Scientist: The binder covers a mostly helical surface, with a loop at one end, on an alpha-soluble NSF attachment protein-like target from Protostomia.

The target sequence is: MADNEQKAMQLMAEAEKKLNSSKTFLGSLFGGSSKVEEAVDCYLRAANLFKMAKKWPQAGQAFCNAAQLHLKAGVRHDAATNFVDASNCYKKCDPNGM

The starting design, an 82-residue minibinder, is: SPEEIRARRRRLIYVRYAYIEVMLGLLRGETDSPADAAELAEIRREFERLAEAAKKDPGSQELVDRFAELVERLFAIDRRQQ

Colleague: Every structure and outcome here is a computed prediction, plausible but untested. Each step mutates the best binder so far, called the reference, and is compared with it.

Scientist: Take Y14F with V22R, both in the binder's first helix. Y14 hydrogen-bonds to target Q68, and V22 rests against target R76. Better, worse or a tie?

Colleague: Far worse, by prediction, with no reliable bound structure. Losing the hydroxyl could matter, as could putting a positive charge beside target R76, but the pair doesn't separate them.

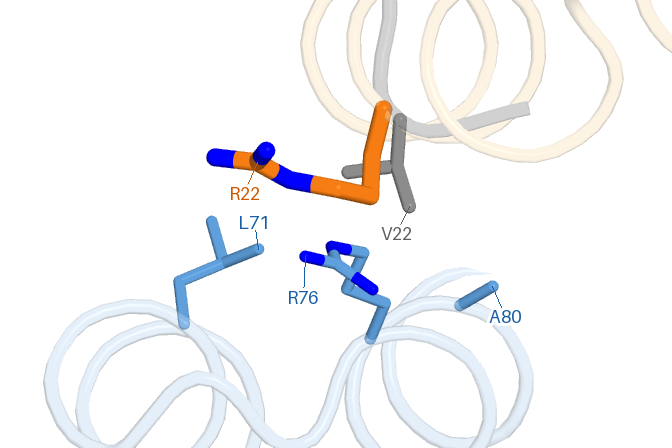
V22R near target L71, R76 and A80, with the old side chain gray, the new one orange and target residues blue. Dashes in these pictures mark polar contacts in a single prediction; a bond that most other predictions lack is treated as absent in the text.

Scientist: Next come L12S and Y19I. L12 lies against target S87 and Y90, and Y19 covers target A80 and V84. Would you anticipate weaker binding?

Colleague: Yes, much weaker, and the model cannot place the binder with confidence. Both side chains shrink, which probably sacrifices nonpolar packing, though either could be responsible.

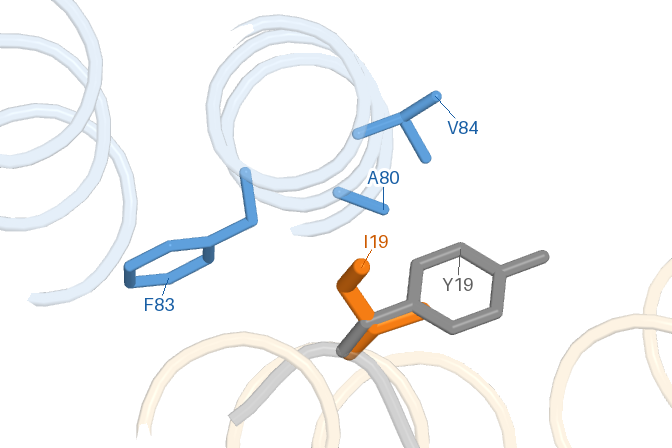
Y19I near target A80, F83 and V84.

Scientist: R16 hydrogen-bonds to target S87. Does R16M help, hurt or do neither?

Colleague: It is predicted to hurt badly, leaving no trustworthy complex. Methionine is long too, but cannot donate that hydrogen bond, so arginine's polar tip seems important.

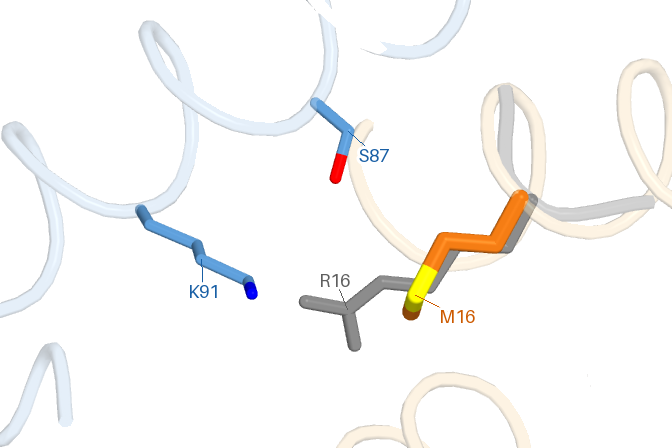
R16M near target S87 and K91.

Scientist: Is L12K, at the leucine touching target S87 and Y90, an improvement?

Colleague: No, a large predicted regression. Lysine keeps target Y90 and forms a salt bridge with target D94, but loses S87, while binder R8 leaves target C93. An exposed charge pair apparently cannot replace leucine's fit.

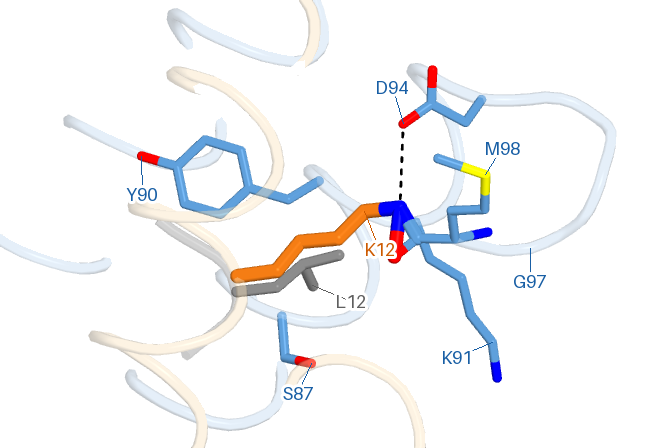
L12K near target S87, Y90, K91 and D94.

Scientist: V15 nestles among target F83, S87 and Y90. What does V15I do to affinity?

Colleague: It sharply reduces predicted affinity, and no convincing arrangement emerges. The extra carbon may fit poorly on a side chain that branches so near the backbone, but there are no contacts to check that against.

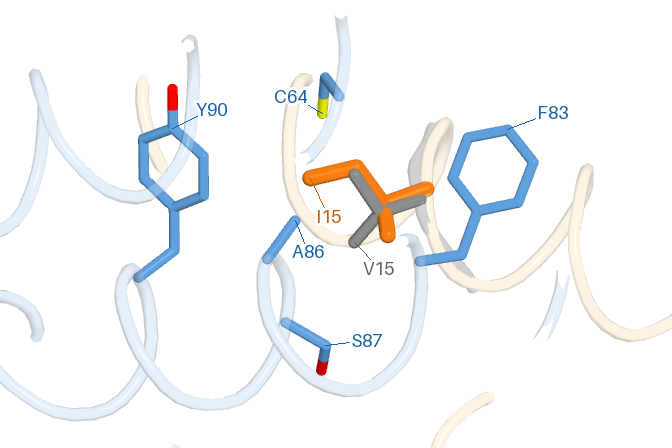
V15I near target F83, S87 and Y90.

Scientist: A18 sits against target F83. How would you classify A18V?

Colleague: As far worse in the model, again without a dependable complex. Alanine presumably lets the helix come close to that ring, and valine may hold it away.

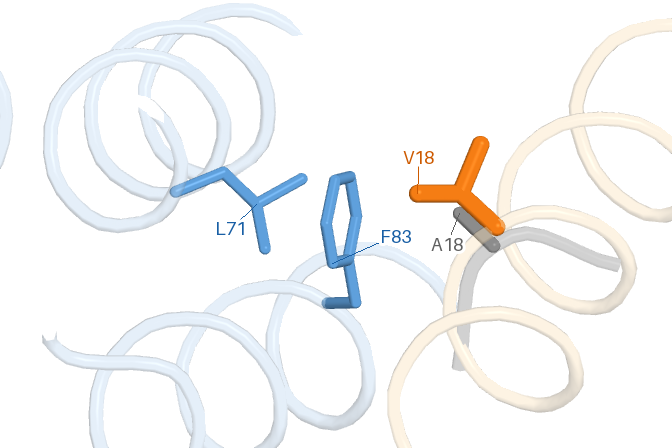
A18V near target L71 and F83.

Scientist: Now R8L with L12Y. R8 touches target C93, and L12 touches target S87 and Y90. Should binding weaken?

Colleague: Yes, weaker binding is expected. L8 meets target Y90, C93 and D94, while Y12 meets target Y90, K91 and D94 but misses S87. Binder Y14 and V15 also reach target C64. Broader contact needn't mean better fit, though neither mutation can be blamed alone.

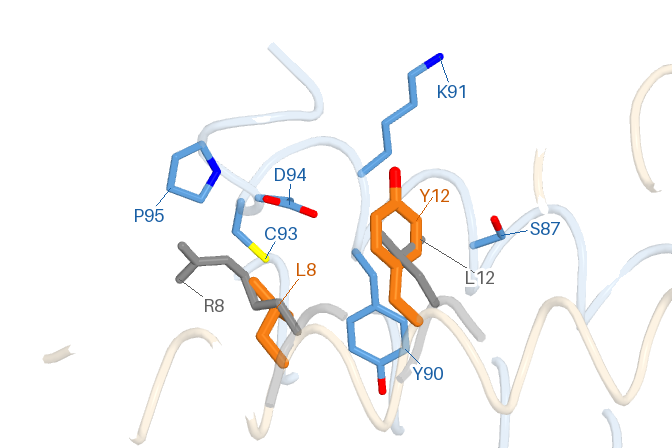
R8L and L12Y near target S87, Y90, K91, C93 and D94.

Scientist: G25, further along the first helix, has no lasting contact with the target. How do you rate G25D?

Colleague: It helps in the prediction and becomes the reference. D25 only grazes target R76, while binder R8 gains a hydrogen bond to the target Y90 backbone and binder Y14 reaches target C64. Charge attraction or a steadier helix without glycine might contribute; the direct contact explains little.

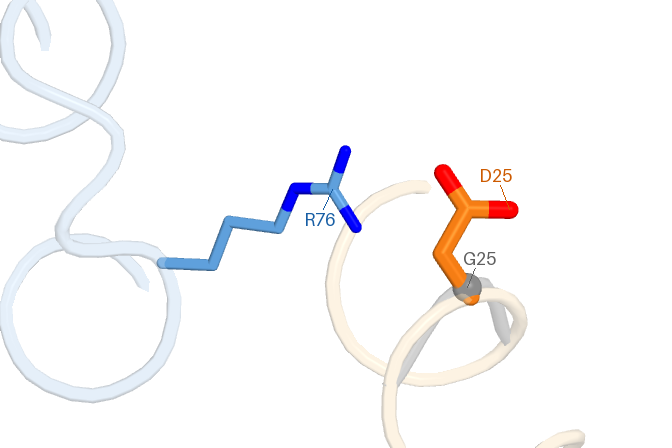
G25D near target R76.

Scientist: Consider V22I with F75N. V22 contacts target R76, and F75, in the binder's third helix, contacts target V84. Is that an improvement?

Colleague: Yes, a predicted improvement, and both mutations carry forward. I22 spreads across target L71, R76, A79, A80 and F83, while N75 makes no consistent target contact. Isoleucine plausibly fills a largely nonpolar hollow, but the credit belongs to the pair.

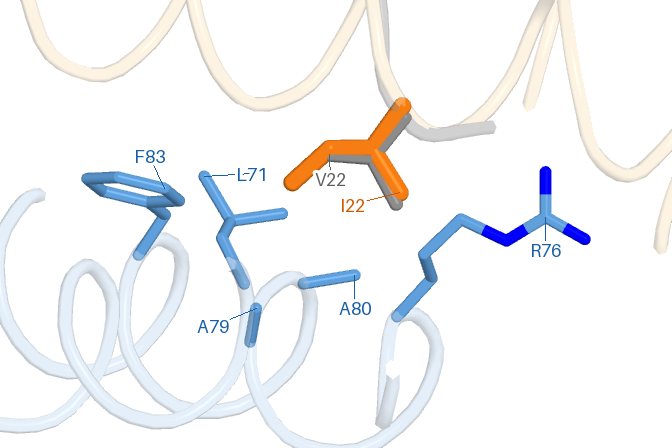
V22I near target L71, R76, A79, A80 and F83.

Scientist: R8 now hydrogen-bonds to the target Y90 backbone, touches target C93 and D94, and forms a salt bridge with D94. What does R8N do to affinity?

Colleague: It raises predicted affinity, giving a new reference. N8 keeps only the backbone bond. Binder R9 takes over the salt bridge, binder L12 reaches target K91, and binder R16 regains its bond to target S87, although binder Y14 leaves target C64. The shorter residue may let its neighbors settle better.

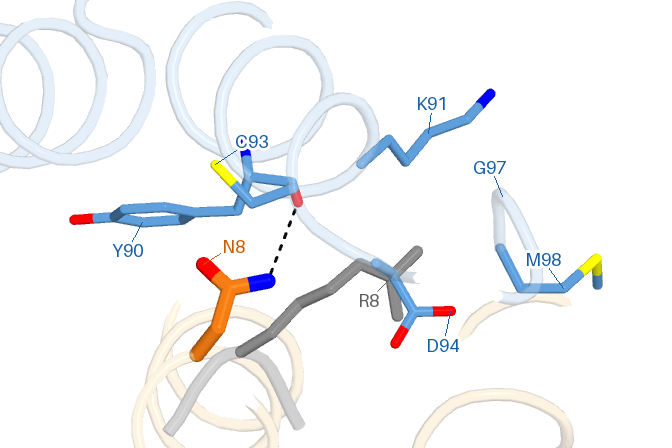
R8N near target Y90, C93 and D94.

Scientist: What about L12Q with Y14F? L12 touches target S87, Y90 and K91; Y14 bonds to target Q68 and leans on target F83. Better, worse or tied?

Colleague: Worse, as modelled. Q12 keeps target Y90 and bonds to target D94, but F14 merely brushes target Q68 and F83. Binder R16 and V64 both lose target M98. Poorer packing and the missing hydroxyl are both plausible causes.

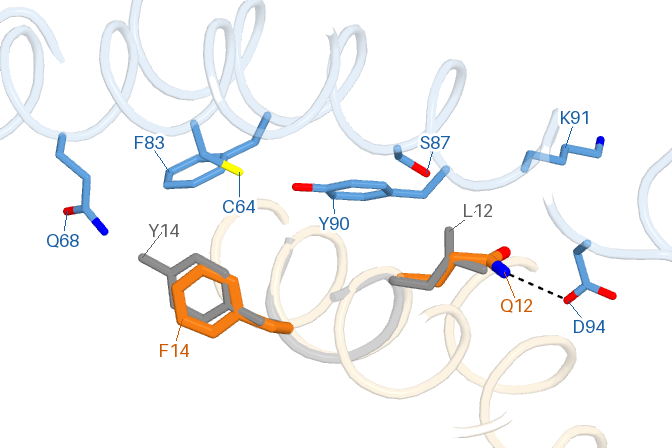
L12Q and Y14F near target Q68, F83, S87, Y90 and D94.

Scientist: With L12 still against target S87, Y90 and K91, would you expect L12R to bind less well?

Colleague: Yes, that is the prediction. Arginine keeps target Y90, pairs with target D94 and bonds to the target M98 backbone. But binder R9 loses D94, and binder I5 loses target P95. Arginine seems to compete with its neighbor while giving up leucine's packing.

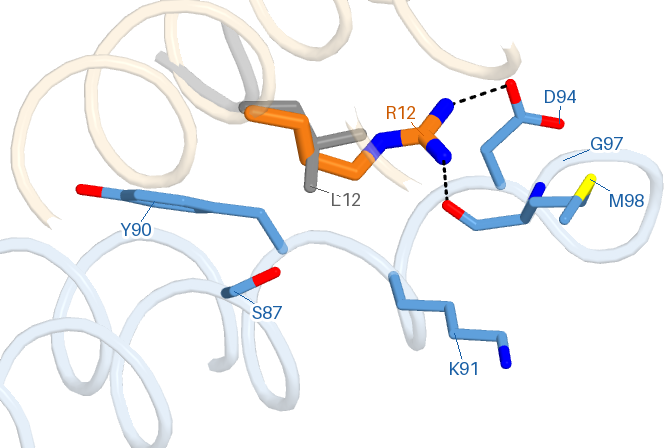
L12R near target S87, Y90, D94 and M98.

Scientist: Binder Q61, in the third helix, just skims target N96. Is Q61Y helpful, harmful or neutral?

Colleague: Neutral in the model, so the reference stands. Tyrosine lies against target N96 and M98, and binder R9 bonds to N96, but binder L12 loses target K91. Contacts with this possibly mobile tail may be worth little.

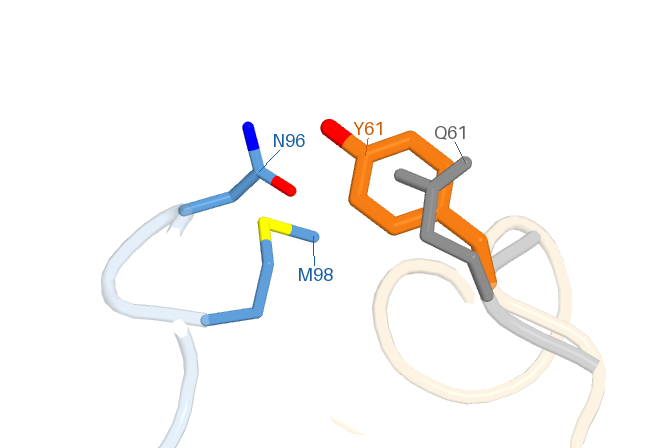
Q61Y near target N96 and M98.

Scientist: Does A18N improve on the alanine facing target F83?

Colleague: No, predicted binding is much poorer. Asparagine still touches the ring, but binder Y14 loses it. Binder R16 loses its bond to target S87 and sits near the positive target K91. As with valine, a larger residue appears to disturb how the helix sits.

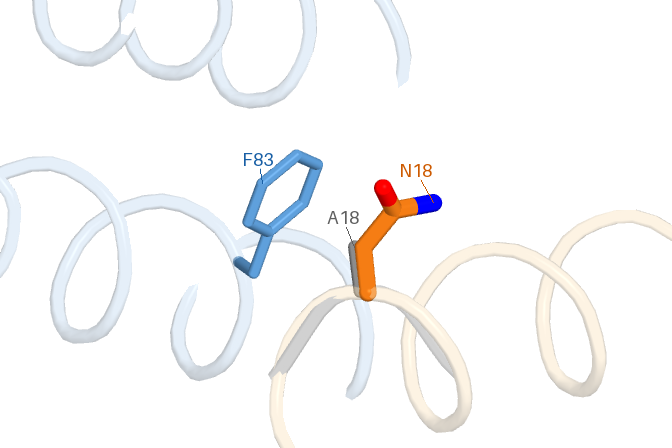
A18N near target F83.

Scientist: Now V15L with Q61N. V15 contacts target F83, S87 and Y90, and binder Q61 skims target N96. What happens to affinity?

Colleague: Predicted affinity hardly moves, and neither mutation is kept. L15 adds target C64 and A86, N61 grazes target M98, and binder M23 and D78 reach target H77. Meanwhile binder Y14, R16 and I22 lose target F83, S87 and L71, respectively, so gains and losses may cancel. Leucine branches further out than isoleucine, which might explain its tolerance, though the surrounding design also differs.

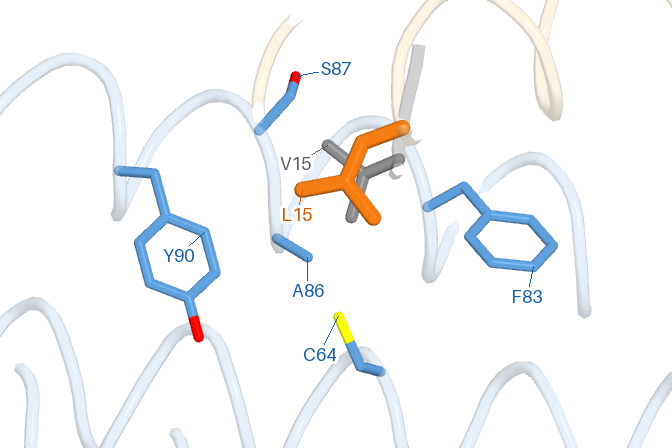
V15L near target C64, F83, A86, S87 and Y90.

Scientist: R16 bonds to target S87 and the target M98 backbone. Where does R16Q fall?

Colleague: On the worse side, by prediction. Glutamine holds no stable contact, and binder V64 loses target M98. Taken with methionine, this suggests the position needs both reach and hydrogen-bond donors.

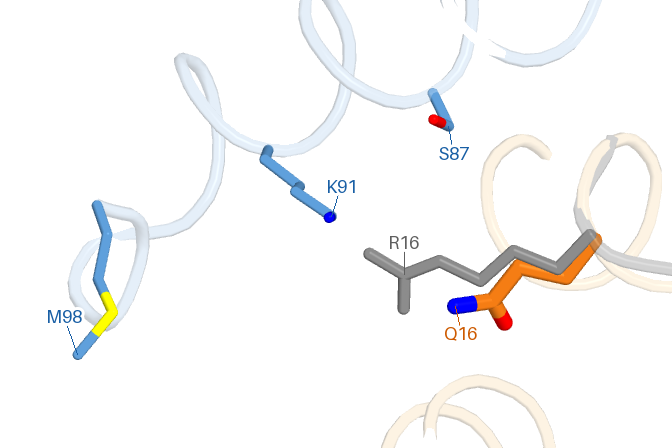
R16Q near target S87, K91 and M98.

Scientist: Binder G29 has no regular partner on the target. Would you anticipate weaker binding from G29E?

Colleague: No, comparable binding is expected, and the reference stays. Glutamate forms a salt bridge with target R76, while binder L12 loses target K91 and binder V64 loses target M98. The new pair may simply offset those losses.

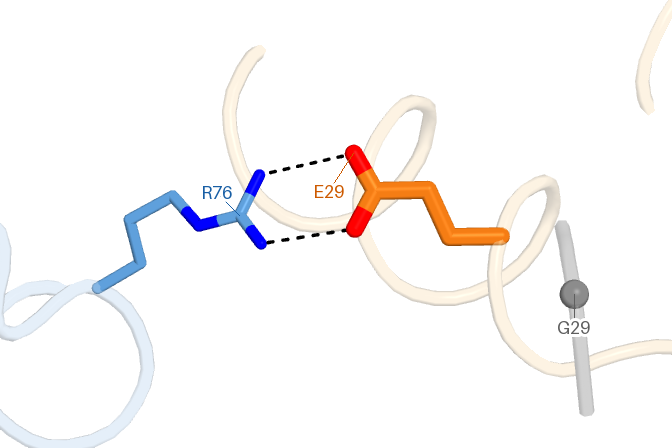
G29E near target R76.

Scientist: R11 rests on target Y90. How do you rate R11Y?

Colleague: Neutral by prediction, so arginine remains. Tyrosine rests on the same ring, and binder N8 now touches it too. Either side chain probably supplies enough surface, without the charge being essential.

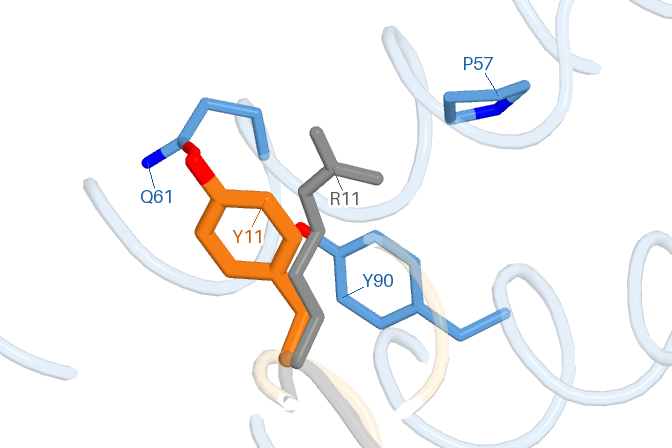
R11Y near target P57, Q61 and Y90.

Scientist: I22 contacts target L71, R76, A79, A80 and F83. Is I22Y an improvement?

Colleague: No, a predicted regression. Tyrosine keeps target R76 and A80 and adds H77, but loses L71, A79 and F83. Binder L26 also loses target R76. The ring seems too bulky for the hollow that isoleucine fills.

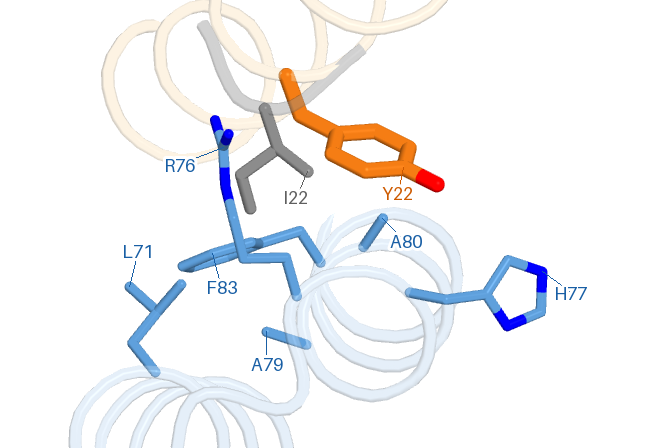
I22Y near target L71, R76, H77, A79, A80 and F83.

Scientist: Which design comes out best overall?

Colleague: The one carrying R8N, V22I, G25D and F75N. It is predicted to bind far better than the start, with a confidently modelled interface.

Its sequence is: SPEEIRANRRRLIYVRYAYIEIMLDLLRGETDSPADAAELAEIRREFERLAEAAKKDPGSQELVDRFAELVERLNAIDRRQQ

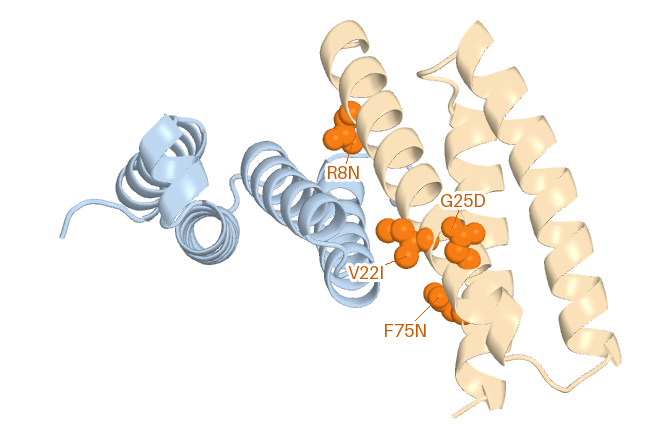
The whole final complex, with the target pale blue, the binder pale orange and side chains that differ from the start as orange spheres.

Scientist: So what does this target want from a binder?

Colleague: The predictions favor a first helix laid closely over target F83, S87 and Y90. On the binder, that means leucine at 12, valine or possibly leucine at 15, tiny alanine at 18 and medium-sized, nonpolar isoleucine at 22. Y19 covers target A80 and V84, and Y14 bonds to target Q68, though neither is mutated alone.

They also favor long, polar arginine at binder position 16 and short asparagine at 8, with binder R9 pairing with target D94. Aspartate at 25, near target R76, is preferred to glycine, while binder positions 11, 29 and 61 tolerate the changes tried.

They argue against enlarging binder position 18, isoleucine at 15, a bulky ring or probably a positive charge at 22, and trading the packing at 12 for a salt bridge.